# Tuning a helical minibinder against ribosomal protein mL53

Target, large ribosomal subunit protein mL53 from Chlamydomonadales: MLKHLKRVFVQFTPGDPKAASARELLQRVSSDKAKKSNPGCVVAFKVQEAAASNAERAYVDLTFTDNDTRRVVTAELSVDDVSRIIQQKAGEMEMKGVMKEVGHDPWRIENRLPPSSSA

Starting minibinder, 92 residues: SAKDRKYDRMLQKRKNYIRVLAGQNLKTVAQVEKNLAALNMTQGLLAVIDQKMKAEGVDDKKVVRLLRKNQRDAKDLIAKNKVLLARVKAAQ

Predicted complex (target, then binder):
Amino acid sequence: MLKHLKRVFVQFTPGDPKAASARELLQRVSSDKAKKSNPGCVVAFKVQEAAASNAERAYVDLTFTDNDTRRVVTAELSVDDVSRIIQQKAGEMEMKGVMKEVGHDPWRIENRLPPSSSA
Amino acid sequence: SAKDRKYDRMLQKRKNYIRVLAGQNLKTVAQVEKNLAALNMTQGLLAVIDQKMKAEGVDDKKVVRLLRKNQRDAKDLIAKNKVLLARVKAAQ
Repeated sequence: MLKHLKRVFVQFTPGDPKAASARELLQRVSSDKAKKSNPGCVVAFKVQEAAASNAERAYVDLTFTDNDTRRVVTAELSVDDVSRIIQQKAGEMEMKGVMKEVGHDPWRIENRLPPSSSA
Repeated sequence: SAKDRKYDRMLQKRKNYIRVLAGQNLKTVAQVEKNLAALNMTQGLLAVIDQKMKAEGVDDKKVVRLLRKNQRDAKDLIAKNKVLLARVKAAQ
């Protein structure tokens, strides 16, 4: 889960059913197993005592190793939904690495058109 | 061999990515289209890996079987997501 993350920040309102997935995510990323898998990932949290909105009562801020940052509002998401968001971004980063390893770049126009086609 | 392990590792990572895409909670046209774009890129990458394995003489039965499974799983998921896309568009 933490392989491509450099920071995970969790905010949640205690006792709020809509904050349950944020609390569960915090427990998963704070486990000894998660720390061993990526000891460089910083895990932080803040308890919000009174929340005015779903965006305040439960969210996760993710910083990936490519410095991409994302906030995921978790009030309407399961922990598995949040995990799949993280895993999809991690898989995108891994796919770019595999493309470099095999020399495949489907986005480069010069790889599709020979330079001398008009001559 | 070292080449077998290299391609096994690549294909295991692609297998896990396809599994993640299969589990996504897709509710909007944009979400389905993003998933299809990722699957189309994965399909293209698997074809390049196939060509590279042939060029490097990688023919280990387990590795080739994993490649073919990934190709079929990506194809099947693309078909499922195309059906889903049509349904989501009709509901908008």

The site runs along a helical stretch of the target, from polar R84, Q87 and Q88, past G91, E92 and E94, to a hydrophobic patch of M95, V98, M99 and V102 bordered by loop residues H104 and W107. The binder meets it with helix 1, helix 2 and the connecting loop. All structures and binding outcomes here come from computational prediction, not measurement.

Each variant is built on and compared with the current lead, initially the starting design.

## Where helices 1 and 2 meet the target

R14E + M41K is predicted to weaken binding sharply. In the lead, R14 on helix 1 rests against target M95, while M41 on helix 2 lies against target M95, M99 and W107. The variant has no reliable docked position. Putting lysine's charge on that hydrophobic surface is a plausible cause, but the charge reversal at 14 could also contribute.

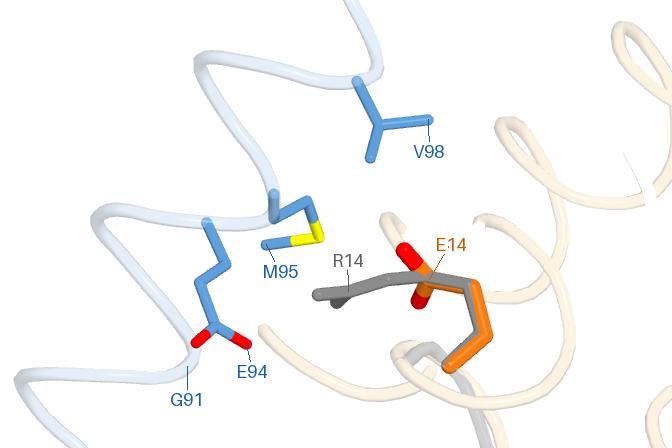
R14E overlaid on the earlier pose near target G91, E94, M95 and V98, with the old side chain gray, the new one orange and target residues blue. Each close-up shows one of several predicted models, with close polar atoms joined by dashes; the text goes by what most predictions agree on, which may be fewer bonds.

With G23A + T42I, the modelled interface deteriorates badly. Binder G23, at the end of helix 1, makes a backbone hydrogen bond to target R84, and T42 on helix 2 only grazes target M95. The variant cannot be placed with confidence. Glycine may allow a backbone turn that alanine disfavors, although this pair alone cannot separate the two effects.

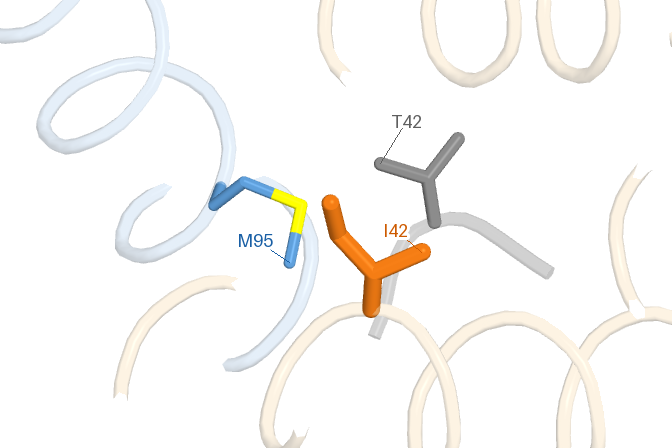
Binder replacement T42I beside target M95.

V20K + Q24T is expected to hurt considerably. Binder V20 on helix 1 sits against target Q87 and Q88. From the binder's loop, Q24 leans on target R84 and hydrogen bonds to its backbone and to target Q88. Docking becomes uncertain, perhaps because threonine cannot reach those partners, or because long, charged lysine fits poorly in valine's place.

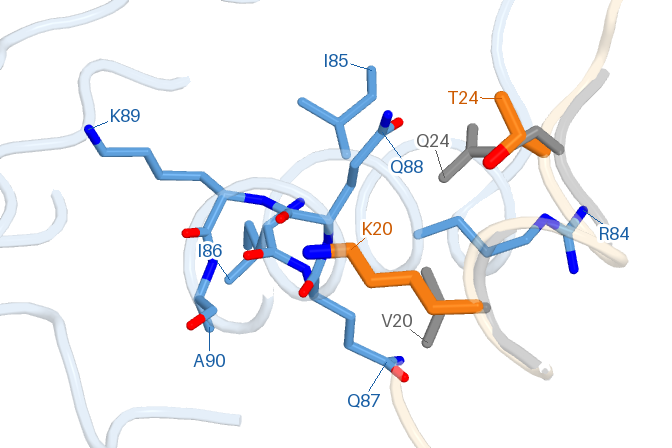
V20K + Q24T overlaid on the earlier pose, along target R84 through A90.

M10Q + Q24E greatly weakens predicted binding. The lead's M10, early in helix 1, touches target V98, E101 and V102, a partly hydrophobic spot that may suit glutamine less well. At binder position 24, glutamate keeps glutamine's shape but loses its side-chain hydrogen bond donor. No convincing complex forms, despite the possibility of attraction to target R84.

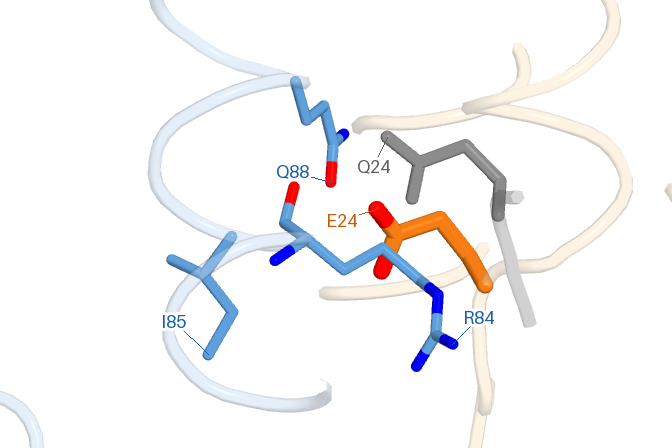
Binder replacement Q24E with target R84, I85 and Q88.

For R14K + V48I, the prediction is much weaker binding. Binder R14 starts against target M95, and V48 on helix 2 against target V102 and H104. Lysine keeps the positive charge and isoleucine adds just one carbon, yet the binder no longer settles into a dependable position. The contacts do not explain so large a loss.

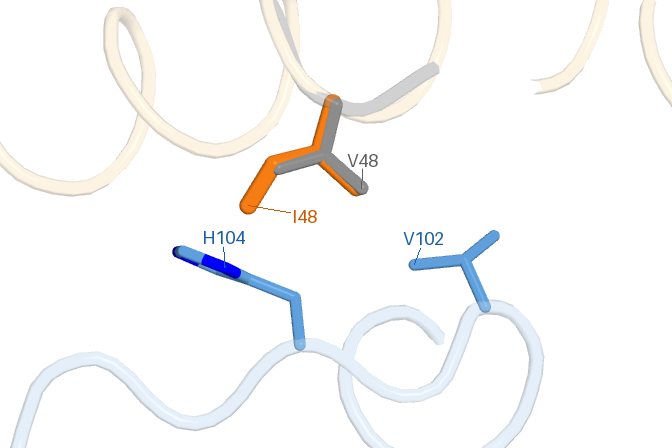
V48I overlaid on the earlier pose, next to target V102 and H104.

M10L + Y17W makes the modelled interface deteriorate severely. The ring of Y17, on binder helix 1, lies across target Q88, G91 and M95, where glycine's lack of a side chain leaves room. Tryptophan may be too large for that space, or branched leucine may fit less well by target V98 and V102. The variant's placement is too uncertain to tell.

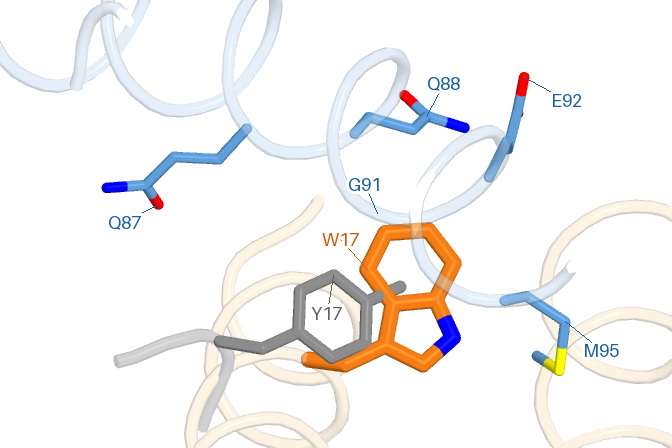
Binder replacement Y17W among target Q87, Q88, G91, E92 and M95.

Y17F + T42I is predicted to strengthen binding, and becomes the current lead. Binder F17 keeps tyrosine's partners and adds target E92, while I42 now packs against target M95. Elsewhere, binder K13 gains contact with target E94, M10 leaves target E101, and R14 leaves target M95. Both replacements remove a hydroxyl, which may favor burial around the methionine, but neither is tested alone. Since T42I is tolerated here, G23A looks the likelier cause of the earlier loss.

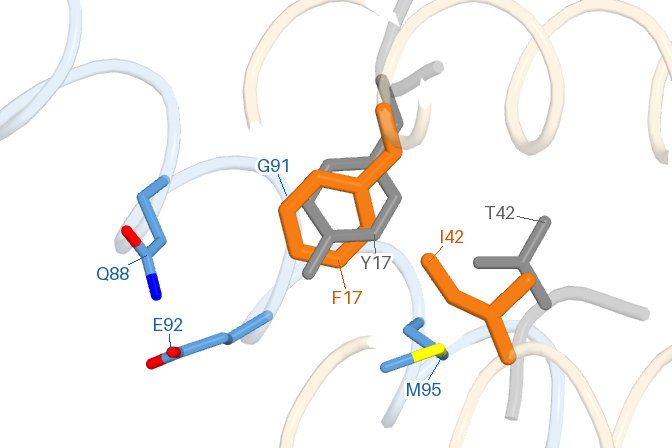
Y17F + T42I with target Q88, G91, E92 and M95.

R14Y + E33L is expected to hurt substantially. In the current lead, R14 forms a salt bridge with target E94. Tyrosine trades this for packing against target M95 and V98. Binder M10 regains target E101, but I42 loses target M95, and L45 loses target M95 and V98, suggesting that the ring competes with helix 2 for the patch. Binder position 33, on helix 2, makes no consistent contact in either form.

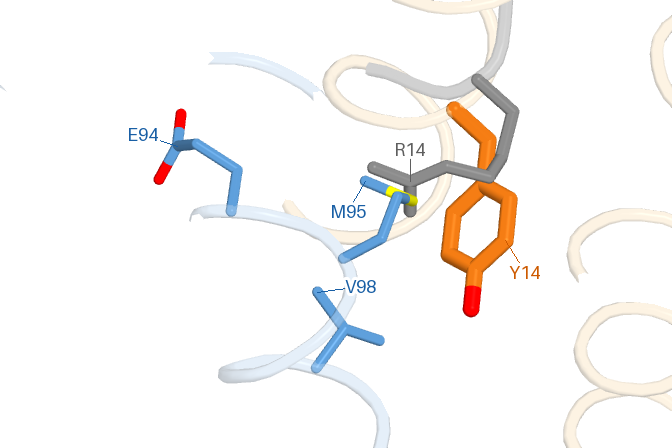
Binder replacement R14Y near target E94, M95 and V98.

## The connecting loop and the surroundings of target Q88

With M10H + Q24M, the modelled interface improves, and both replacements carry forward. Binder H10 touches target V98 as methionine did. M24 gives up glutamine's hydrogen bonds and lies along target R84, I85 and Q88, while the binder shifts and brings its K34 against target Q88. A flexible nonpolar chain may suit the isoleucine and the carbon stems of its polar neighbors, though the gain belongs to the pair.

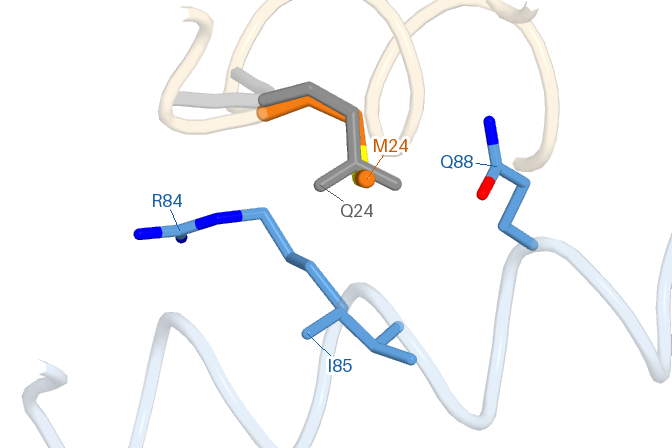
Binder replacement Q24M alongside target R84, I85 and Q88.

K34Y + N35Q is predicted to weaken binding markedly. On binder helix 2, K34 contacts target Q88 but sits near the like charge of target R70, and N35 only brushes target Q88. Removing that repulsion sounds useful, yet no reliable pose emerges. Added bulk might crowd this region, but the contacts offer no firm explanation.

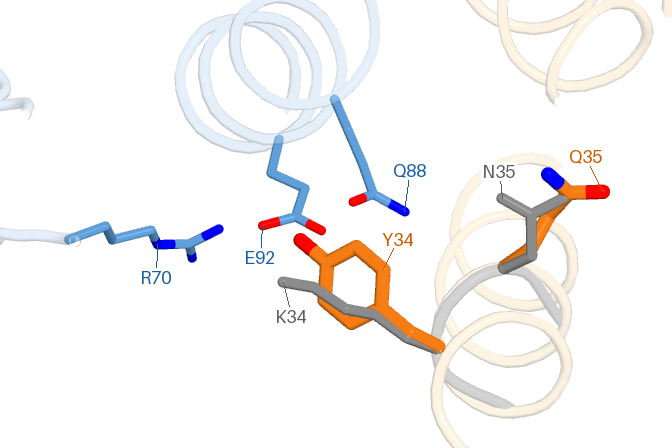
K34Y + N35Q overlaid on the earlier pose, with target R70, Q88 and E92.

The modelled interface deteriorates steeply with L21R + N35M. Binder L21 on helix 1 and N35 on helix 2 each make only glancing contact with target Q88. Both replacements are longer, one adds a charge, and docking becomes ambiguous. Light contact may not mean there is spare room.

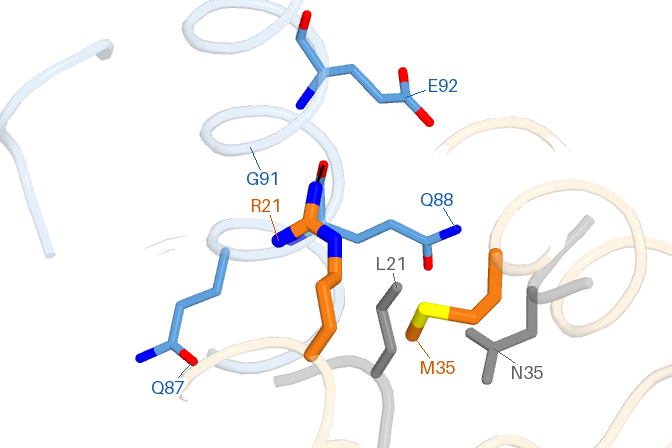
L21R + N35M near target Q87, Q88, G91 and E92.

## The hydrophobic patch and the interface edges

L21N + L45A is expected to hurt a great deal. Binder N21 gains a hydrogen bond to target Q88, but on helix 2, where L45 covers target M95 and V98, alanine reaches only the methionine. The pose shifts, bringing binder V20 against target Q88 and binder M41 against target E92. These additions apparently fail to offset the lost hydrophobic coverage.

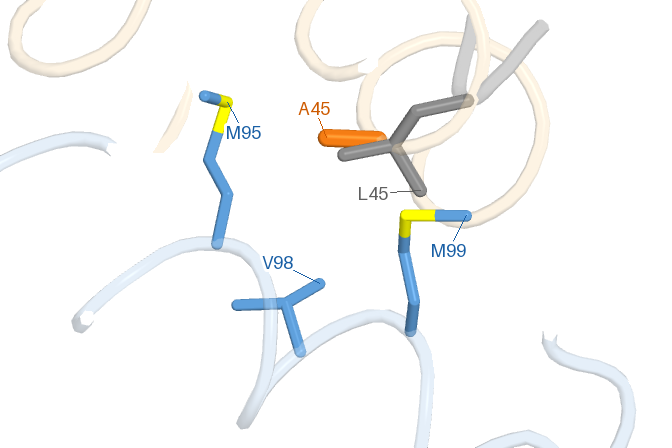
Binder replacement L45A facing target M95, V98 and M99.

Predicted binding is far weaker with M41W + L45I. In the current lead, both M41 and L45 rest on target M95, with L45 also reaching target V98. The replacements remain hydrophobic, but the variant finds no well-defined position. Shape probably matters here, since tryptophan is bulky and isoleucine branches close to the backbone.

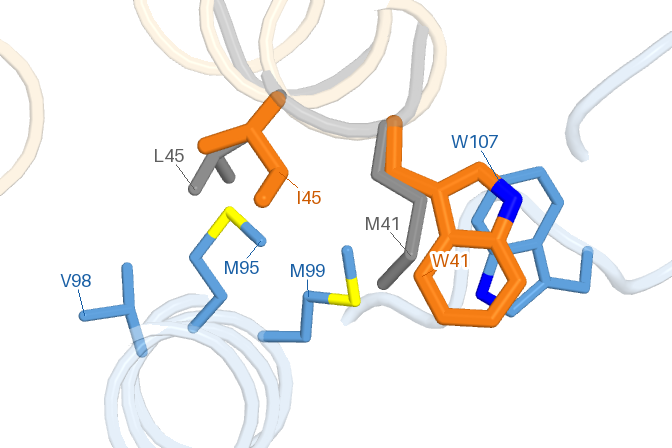
M41W + L45I overlaid on the earlier pose, with target M95, V98, M99 and W107.

V20I + K34M leaves the modelled interface much worse. Binder V20 now sits against target R84 and Q87, where an extra carbon might not fit. Methionine at 34 removes the positive charge near target R70 while keeping a long chain. With no trustworthy pose for the variant, the cause remains unclear.

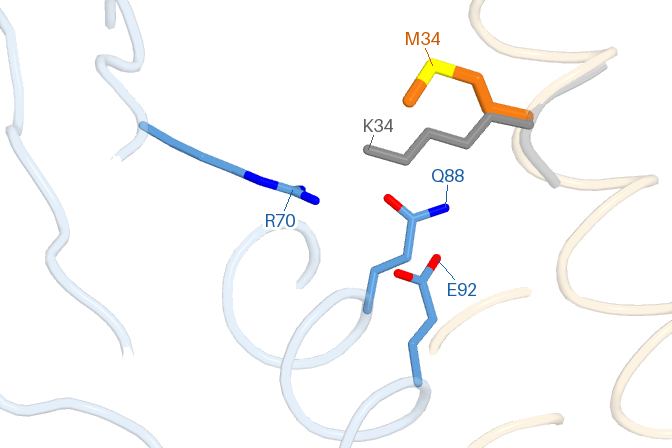
K34M overlaid on the earlier pose, near target R70, Q88 and E92.

G23D + M24N is predicted to weaken binding considerably. Binder D23 touches target R84, but loses glycine's backbone hydrogen bond and forms no salt bridge. N24 exchanges methionine's broad packing for a hydrogen bond to target Q88, which binder K34 no longer contacts. Altered turn geometry and reduced burial could both contribute.

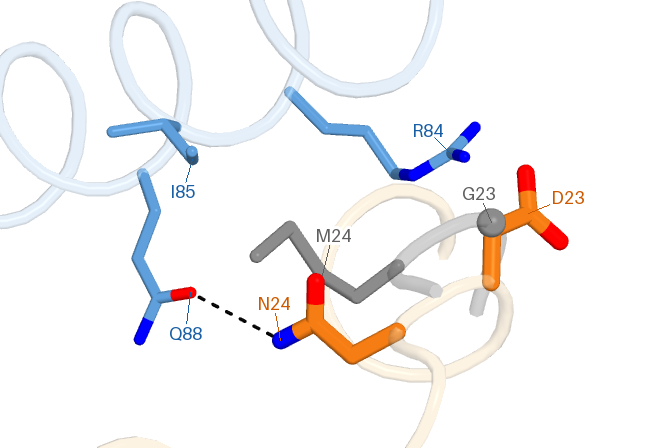
G23D + M24N beside target R84, I85 and Q88.

K13R + K52W is expected to hurt badly. On binder helix 1, K13 lies against target E94 and near the like charge of target K3. On helix 2, K52 touches target V102 and hydrogen bonds to its backbone. The variant does not dock convincingly. Rigid tryptophan may be unable to reproduce that bond, while arginine retains the potential repulsion.

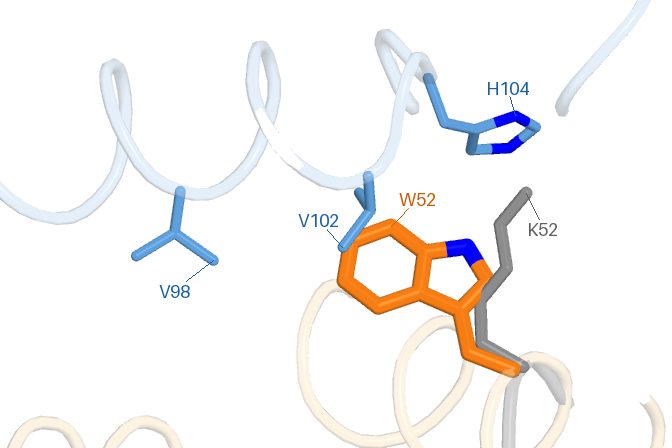
K52W overlaid on the earlier pose, by target V98, V102 and H104.

## Along the face of helix 2

With L45M + V48N, the modelled interface deteriorates sharply. The binder adopts a different pose, in which M45 only skims target V98, whereas leucine covered target M95 and V98. Binder N48 loses valine's contact with target V102 and finds no steady partner. A polar amide is probably a poor match for this patch, and methionine may fill it less snugly than leucine.

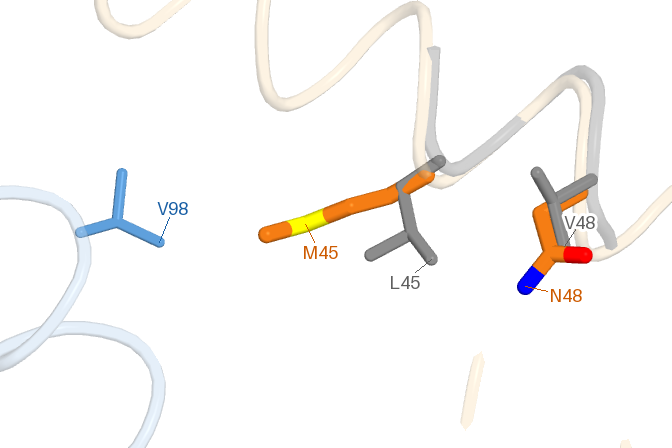
L45M + V48N near target V98, with the old binder overlaid on the new pose.

K34T + A38Y is expected to help, and becomes the current lead. Binder A38 hardly reaches target M95, whereas tyrosine packs against target Q88 and E92 and hydrogen bonds to the latter. T34 only grazes target Q88 but removes the positive charge near target R70, and binder M41 regains target M99. Filling unused space and relieving repulsion are both plausible benefits, and this pair cannot distinguish them.

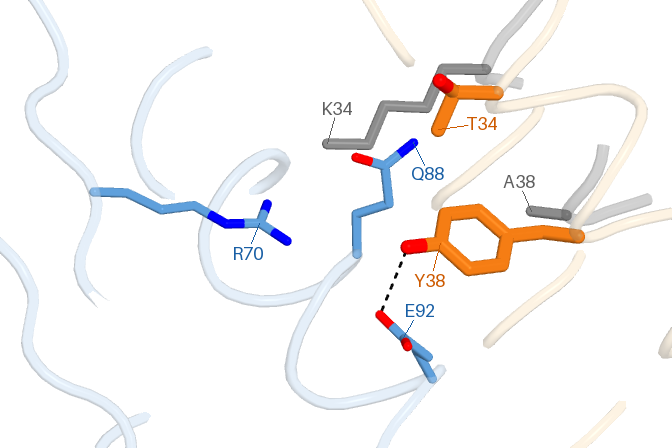
K34T + A38Y with target R70, Q88 and E92.

## The whole interface

The best design overall carries M10H + Y17F + Q24M + K34T + A38Y + T42I. Its interface is confidently modelled, and its predicted binding is far better than that of the starting design.

Final sequence: SAKDRKYDRHLQKRKNFIRVLAGMNLKTVAQVETNLAYLNMIQGLLAVIDQKMKAEGVDDKKVVRLLRKNQRDAKDLIAKNKVLLARVKAAQ

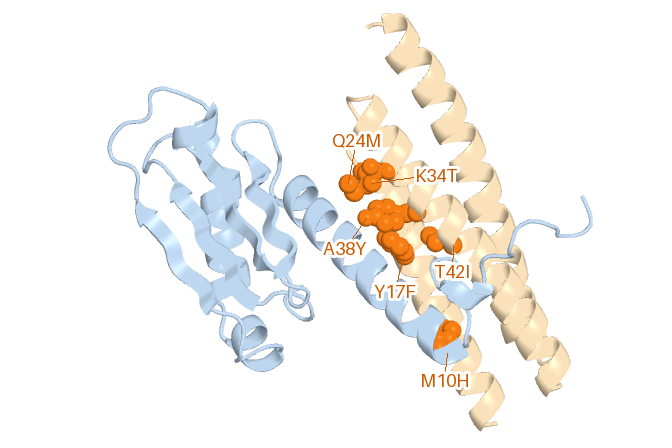
The final complex, with the target pale blue, the binder pale orange and side chains that differ from the start as orange spheres.

The predictions favor a binder that covers target M95, V98, M99 and V102 with well-fitted nonpolar side chains, here M41, I42, L45 and V48. In the middle of the site, they favor a phenyl ring at binder position 17 over target G91, and a tyrosine at 38 that both packs and hydrogen bonds at target E92, accompanied by small, neutral T34. Positive K13 and R14 on the binder form salt bridges with target E94. At the polar end, the favored binder keeps compact V20 and nonpolar L21 by target Q88, G23 for its backbone bond to target R84, and flexible M24 reaching target I85. The amides of binder N25 and N35 hydrogen bond to target D81 and Q88, respectively.

Because the replacements come in pairs, warnings about single positions are inferences. Still, the predictions argue against charged or polar groups at binder positions 41 and 48, shrinking L45, replacing G23, or putting tryptophan at 17, 41 or 52. Even conservative replacements deserve caution, and a new hydrogen bond should not be assumed to repay lost packing.